# Side-chain swaps in a nanobody against a Lactobacillaceae tail assembly chaperone

This site on a Lactobacillaceae tail assembly chaperone poses a problem of mixed chemistry. Its largely helical surface sets hydrophobic side chains among acids and amides, so a binder must cover the former without stranding the latter. Nothing here is measured: all structures and outcomes are computed predictions.

Target sequence: MLKLDLRNKDGKVEHFQETFVPALKLIEGLKLTPENFPDLDESDWMEKNAEFMASCFEDKSVTKQRILDGVAAWDFNKVFNTFNQQLFGIDPKKVAASESAEKKH

Starting nanobody: QVQLQESGGGLVQAGGSLRVSCAASGRTLSFLNIAWFRQAPGKEREFLAAMSVGGKAYYGDSVRGRFTISRDYAKNSVDLQLDGLRPEDTAVYYCAANFGNFSLSSESNYYYWGQGTQVTVSS

Computed backbone of the complex, before any changes:
């Protein structure tokens, strides 16, 4: 399950979740590397990371801009890392299954 | 919860070599950018090397050619080989990790940190 909490313009926290995220998102996330995007600076990376998080939601109200507006500046690194910890499933059983599938190819 | 564990620190004579290793909980190294930093007493933390999740190595200028970052698949670790050690390499060596791909040399971009391992180089 993928969770994200975003503050709206009224100061209230809205709760978003996804119970199904395609495995393609794992591939897309793993390709977000400095060697694949050598010209991005820190602000470009913040936008790229917010765009990636938004792309994991079928709920189209979760956009890059919504995330950048709804996460406190001092929390962005924490929110992004917590998001990816959920997405990559830091669970020995899930991690082992992914590694086995990768080795077949 | 990602947890990082450094190992391999110790006392070594000048000109010697040492290998420090970083392991992550749950064998999650495949999904992380892993970096090595060091901090000597009274100094700011210094970037040494990073291994991107894509498998590419990046090095700080001061250690290029002496230190080598590599992935050890048998140990499921990211290691830093320290060659040609000098007394000025004496420091606590830290493993750091991040899922994101910010600048790999900036310590502020790393969310997860180990406790550090002491490397001491005697004359």

Residues are numbered sequentially along each chain, without an antibody numbering scheme. Each step modifies the working design, the best so far, and is compared with it.

## The acidic edge

Step 1 swaps Y to Q at position 58, in CDR2, and the binder is predicted to bind less well. Y58 hydrogen-bonds to target E35, whereas glutamine makes no lasting contact. The shorter, more flexible side chain probably cannot hold a donor within reach of the acid.

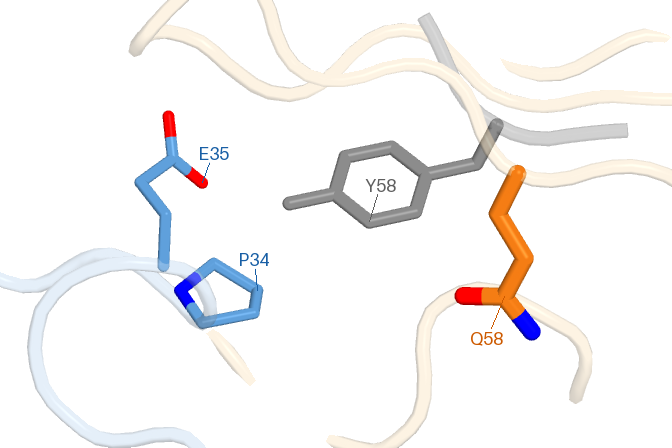
Y to Q at position 58 near target P34 and E35, with the old side chain gray, the new one orange and target residues blue. Throughout, dashed lines are the polar contacts of just the one model drawn; a bond that most other predictions lack is treated as absent in the text.

Step 2 swaps F to Q at position 102 and N to H at position 109, both in CDR3. The predicted interface is much poorer. F102 rests on target W45 and N109 hydrogen-bonds to target E42, but the variant has no reliable placement. Losing the aromatic contact may matter, although the swaps are not separated.

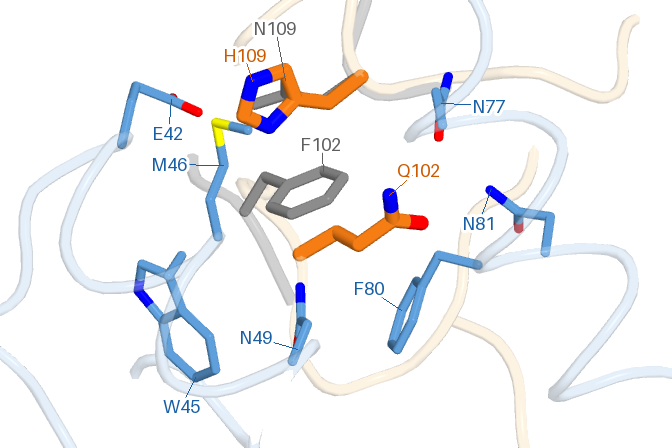
F to Q at position 102 and N to H at position 109, laid onto the earlier pose, with target E42, W45 and N77.

## The center of CDR3

Step 3 swaps N to D at position 98, N to G at position 101 and Y to W at position 110. Predicted affinity improves, and all three are carried forward. D98 preserves the hydrogen bond to target N81, and W110, like the tyrosine, only grazes target N77. G101 gives up asparagine's contacts with target L32, T33 and P34 but keeps a backbone bond to target W45.

Binder N109 loses its bond to E42, while binder V53, F99 and Y111 gain contacts with target L30, F80 and N77, respectively. Glycine may let the loop settle closer, but no swap can be credited alone.

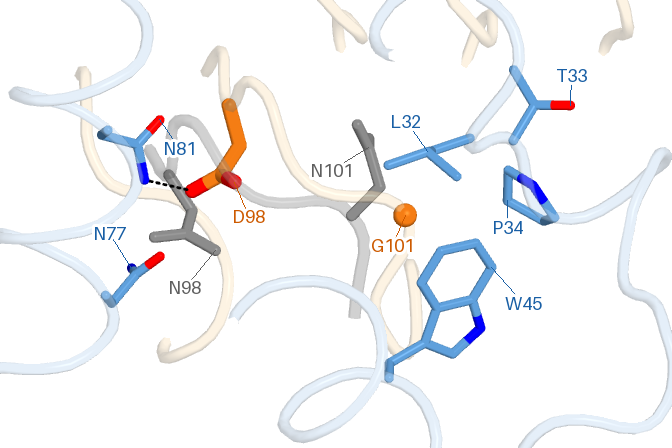
N to G at position 101 and N to D at position 98, with target L32, P34, W45 and N81.

Step 4 swaps F to I at position 99, G to I at position 100 and F to W at position 102. The variant falls far below the working design in predicted binding, and its placement is uncertain. F99 had lain against target F80, N81, N84, Q85 and F88. Adjacent branched residues could both shrink that contact and stiffen the loop.

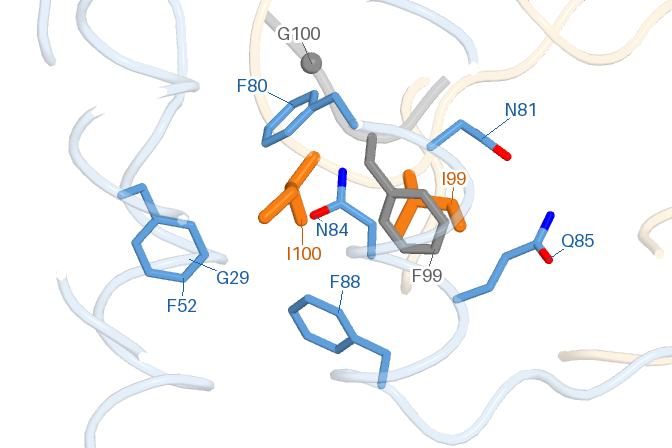
F to I at position 99 and G to I at position 100, with target F80, N81 and F88.

Step 5 swaps G to E at position 26, S to R at position 52 and F to W at position 102. The binder is expected to bind much less well. Position 26 stays off the target, and W102 adds target E42 to the W45 contact. R52 replaces serine's hydrogen bond to target E35 with a salt bridge and touches P34, but binder Y58 loses its bond to the E35 backbone. Arginine may crowd this edge, though the contacts do not establish the cause.

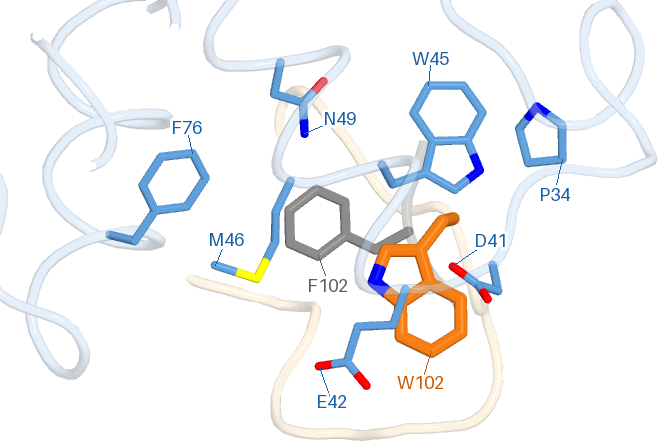
F to W at position 102, with target P34, E42 and W45.

## CDR1 and the hydrophobic patch

Step 6 swaps F to I at position 31. The predicted interface is better, and I31 joins the working design. Phenylalanine contacts target F88, while isoleucine contacts both F88 and L30. A compact, branched side chain apparently fits between these hydrophobic residues better than a flat ring.

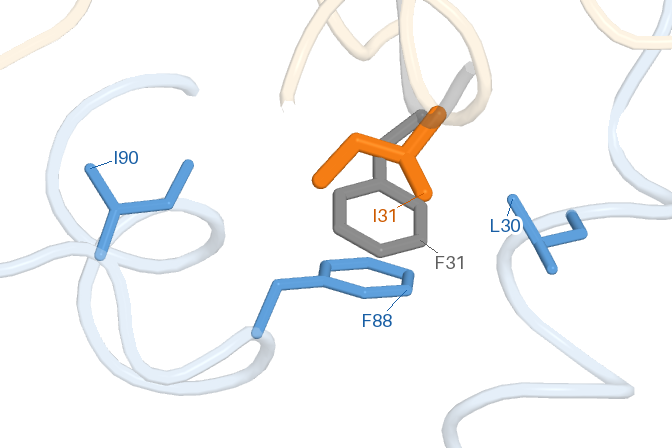
F to I at position 31, with target L30, F88 and I90.

## The helix around target N81

Step 7 swaps Y to L at position 111, and predicted affinity drops sharply. Y111 lies along target N77, K78 and N81, whereas the leucine variant finds no dependable pose. These polar side chains probably favor a broad ring with a polar tip over a short hydrocarbon.

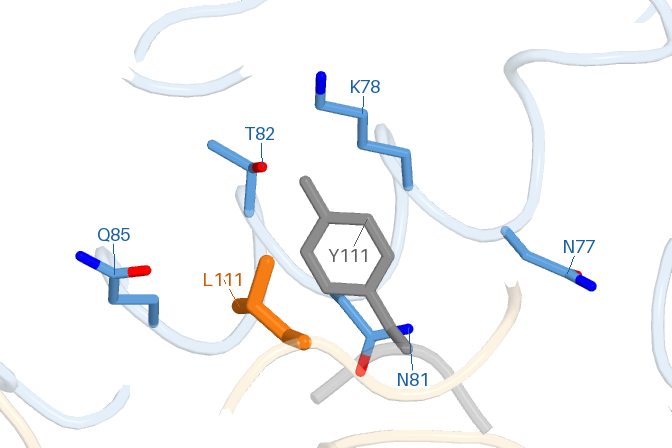
Y to L at position 111, with target N77, K78 and N81.

Step 8 swaps F to Q at position 99. The variant trails the working design badly in predicted binding and cannot be placed with confidence. F99 spans the helix from target F80 to F88 and reaches I90. Glutamine could still offer the backbone bond to N81, so the missing nonpolar ring is the likely cause.

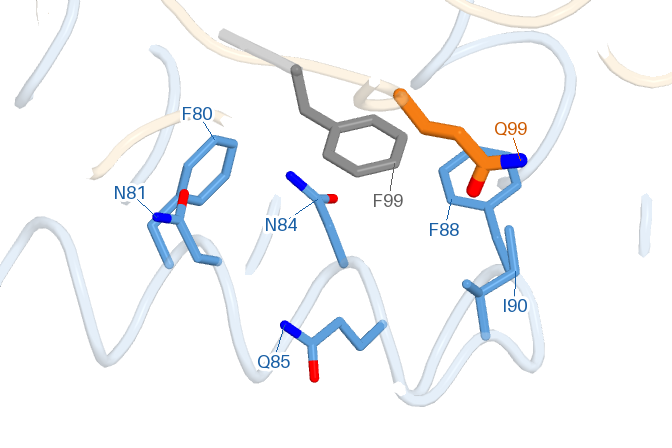
F to Q at position 99, with target F80, N81, F88 and I90.

Step 9 swaps N to G at position 109 and Y to W at position 111. The binder is predicted to bind much more weakly. Glycine loses marginal contacts with target E42 and N77. W111 keeps tyrosine's partners, but binder Y112 loses its bond to the target N81 backbone. A larger ring or a looser loop might displace it.

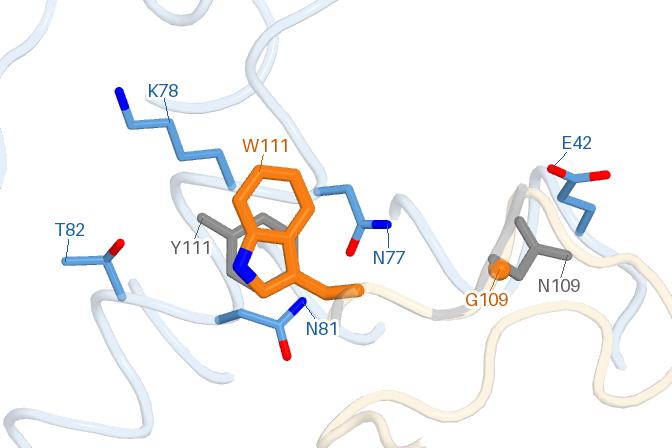
Y to W at position 111 and N to G at position 109, with target E42, N77, K78 and N81.

Step 10 swaps T to M at position 28, F to T at position 99 and N to R at position 109. The predicted interface is far worse, with no trustworthy pose. T28 had touched target I90, and N109 was peripheral. Given step 8, removing the F99 ring could be explanation enough.

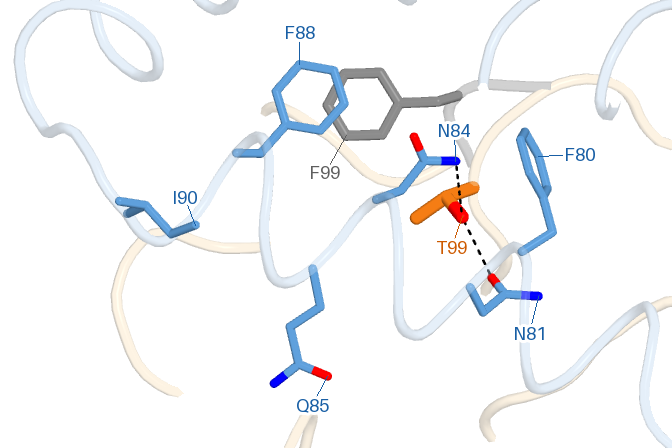
F to T at position 99, with target F80, N84 and F88.

Step 11 swaps F to H at position 99 and Y to H at position 112. Predicted affinity declines steeply, and the pose is unresolved. Y112 had hydrogen-bonded to target Q85 and the N81 backbone. Histidine is aromatic, but probably too polar to replace F99 and too short to replace Y112.

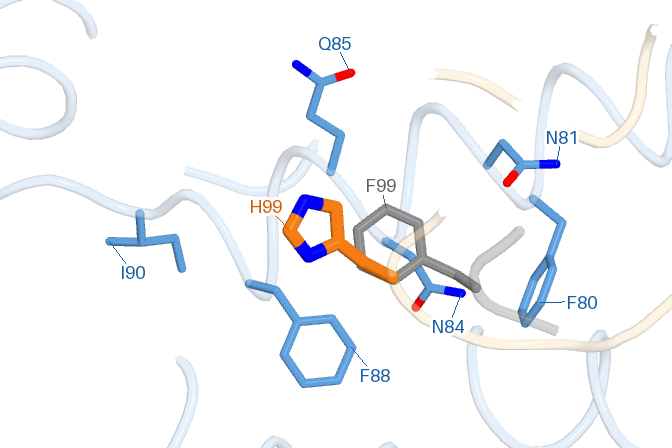
F to H at position 99, with target N81, Q85 and F88.

## The region around target P34 and W45

Step 12 swaps F to W at position 102 and N to K at position 109. The variant outperforms the working design in predicted binding, and both swaps are kept. F102 had come to only brush target P34 and W45. W102 rests on P34 and forms a backbone hydrogen bond with W45, while K109 merely skims N77.

Binder S52 now meets target T33, and binder G101 and S103 bond to the backbones of target L32 and L40, respectively. The larger ring may seat the loop, although lysine could contribute. Tryptophan's poor showing in steps 4 and 5 may thus reflect its companion swaps or the earlier background.

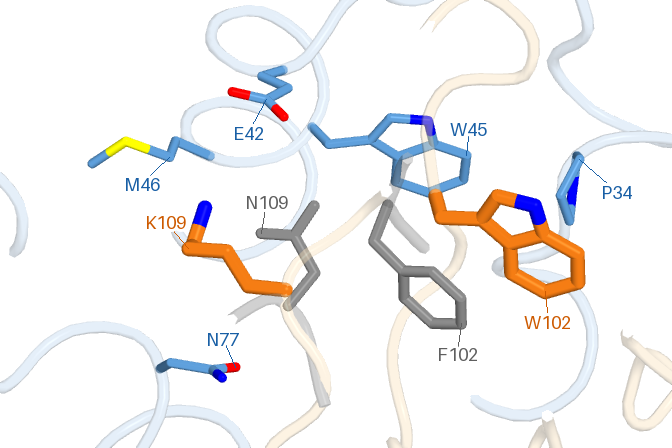
F to W at position 102 and N to K at position 109, with target P34, W45 and N77.

Step 13 swaps W to F at position 102 and S to R at position 103. The binder is expected to bind far less well. F102 touches target W45 rather than P34, and R103 loses serine's contacts with target L40 and D41 despite its complementary charge. The new contacts of binder S52 and G101 also disappear, suggesting that these interactions depend on a shared loop shape.

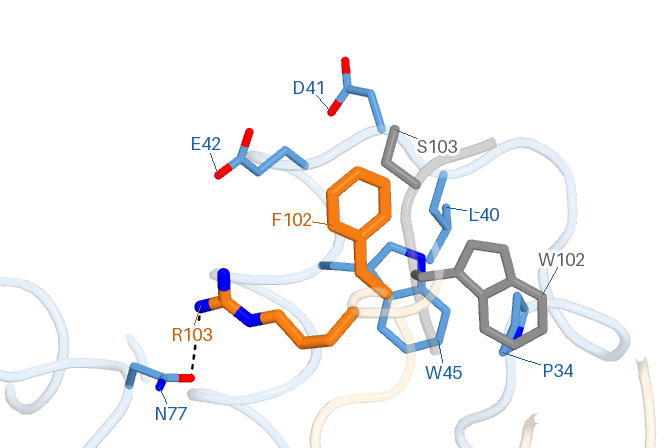
W to F at position 102 and S to R at position 103, with target P34, L40, D41 and W45.

## Across both flanks of the site

Step 14 swaps L to K at position 104 and Y to N at position 112. The predicted interface is much worse, and no pose is convincing. L104 had covered target P34, while Y112 lay on target N81 and Q85. Both swaps reduce hydrophobic surface, and either could be responsible.

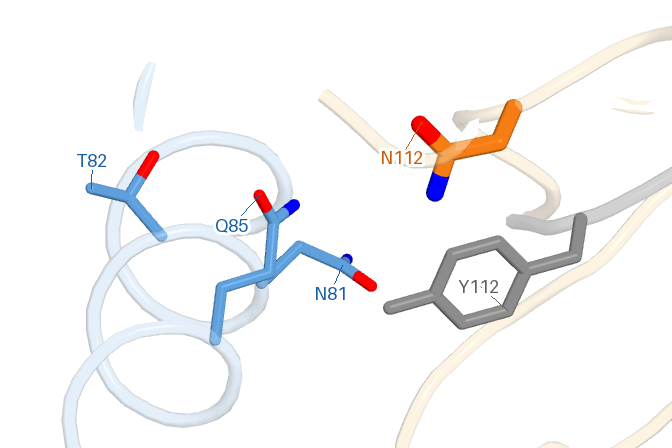
Y to N at position 112, with target N81, T82 and Q85.

Step 15 swaps I to V at position 31, D to H at position 98 and K to L at position 109. Predicted affinity falls markedly. V31 keeps target L30 but loses F88 and I90, plausibly through shorter reach, and H98 loses the hydrogen bond to target N81. The binder shifts, and L109 gains contacts with target N77, F80 and N81, which evidently do not compensate.

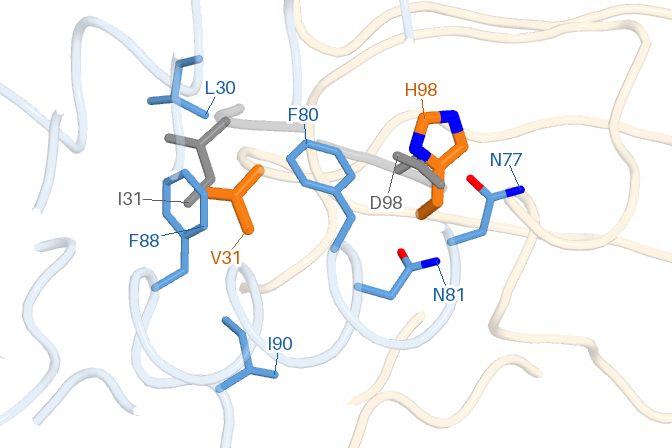
I to V at position 31 and D to H at position 98, with target L30, N81, F88 and I90.

Step 16 swaps T to F at position 28, V to Q at position 53 and G to L at position 54. The variant lags far behind the working design in predicted binding. The pose moves, with position 28 exchanging target I90 for Q85. Q53 adds a bond to the target L30 backbone, and both Q53 and L54 meet T33. Binder Y58 and G101 lose their bonds to the target backbone, so the added bulk may be pushing the loops out of register.

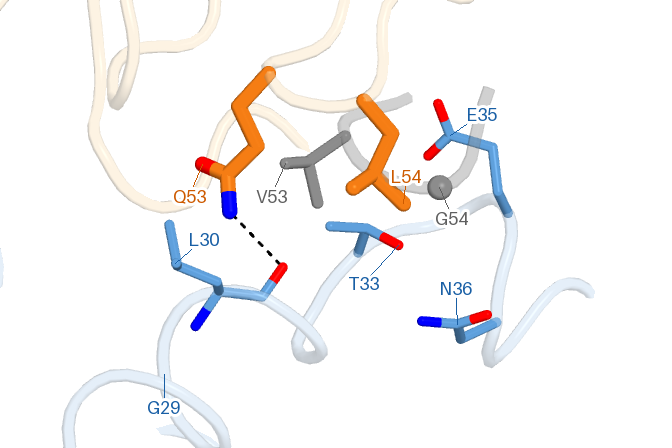
V to Q at position 53 and G to L at position 54, with target L30, T33 and E35.

Step 17 swaps W to V at position 102, and the binder is predicted to bind less well. Valine touches target W45 but loses P34, and the contacts that binder S52, G101 and S103 gained in step 12 vanish. This isolated swap supports the inference that tryptophan organizes its neighbors.

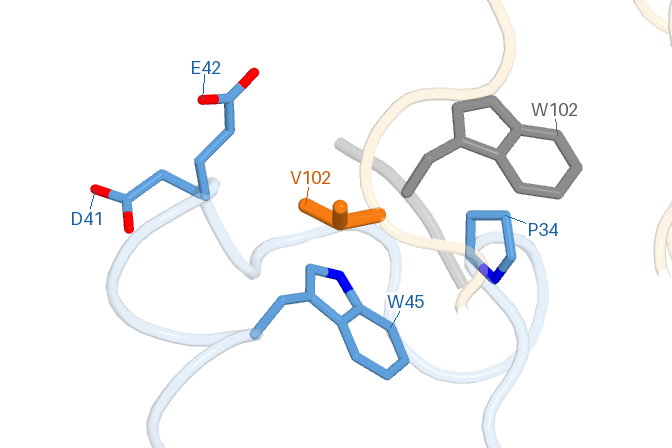
W to V at position 102, with target P34, D41 and W45.

Step 18 swaps E to Q at position 107 and Y to K at position 112. The predicted interface is far poorer and has no settled geometry. E107 had no persistent target contact, so suspicion falls on losing Y112's ring and hydrogen bonds at target N81 and Q85.

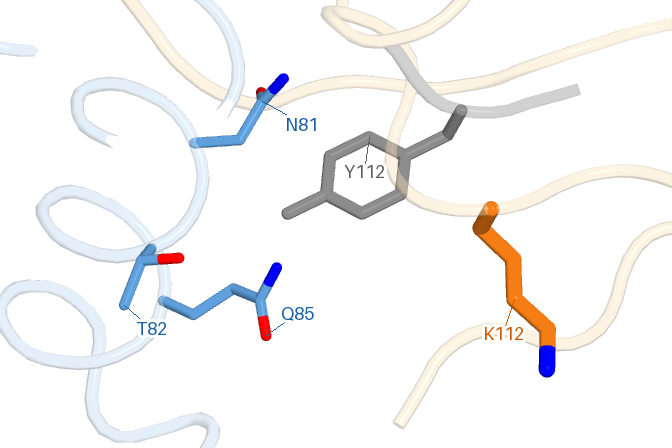
Y to K at position 112, with target N81, T82 and Q85.

Step 19 swaps T to L at position 28, D to Q at position 98 and G to V at position 100. Predicted affinity declines. L28 keeps target I90, and V100 turns glycine's glancing contacts into packing against target G29, L30 and L32. However, Q98 loses the bond to target N81, and binder V2 leaves target Q85. Those losses may outweigh the added packing.

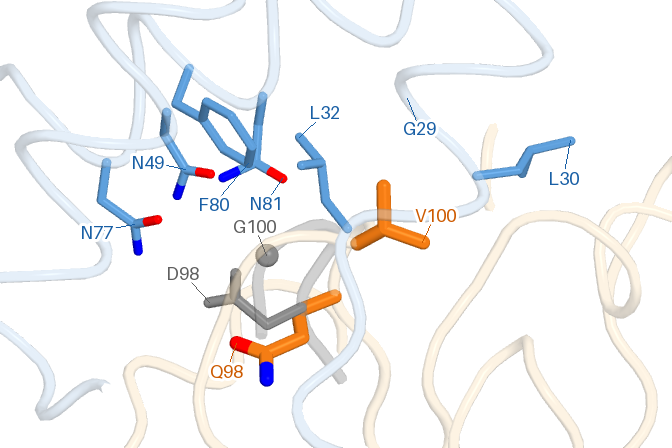
G to V at position 100 and D to Q at position 98, with target G29, L30, L32 and N81.

## What the target asks of a binder

The best design comes from step 12 and carries I31, D98, G101, W102, K109 and W110. It is predicted to bind far better than the starting nanobody, with a confidently modelled interface.

Final sequence: QVQLQESGGGLVQAGGSLRVSCAASGRTLSILNIAWFRQAPGKEREFLAAMSVGGKAYYGDSVRGRFTISRDYAKNSVDLQLDGLRPEDTAVYYCAADFGGWSLSSESKWYYWGQGTQVTVSS

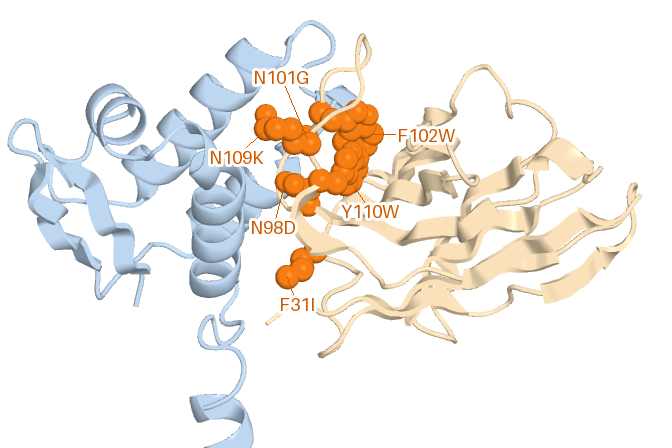
The final complex, with the target pale blue, the binder pale orange and side chains that differ from the start as orange spheres.

The predictions favor an aromatic core against the target's N81 helix: a nonpolar phenylalanine at binder position 99 and tyrosines at 111 and 112. Every variant replacing one of these fares much worse, although only positions 99 and 111 are tested alone. Single swaps also favor isoleucine at 31 for target L30 and F88, tryptophan at 102 beside target P34 and W45, and tyrosine at 58 to reach target E35.

Combined swaps suggest, less firmly, keeping a short hydrogen-bonding residue at 98, glycines at 100 and 101, serines at 52 and 103, and leucine at 104. The predictions argue against shrinking the core rings, adding bulk to CDR2, or introducing arginine simply because an acid is nearby. New contacts appear to be of little value when they come at the cost of existing hydrogen bonds to the target's backbone.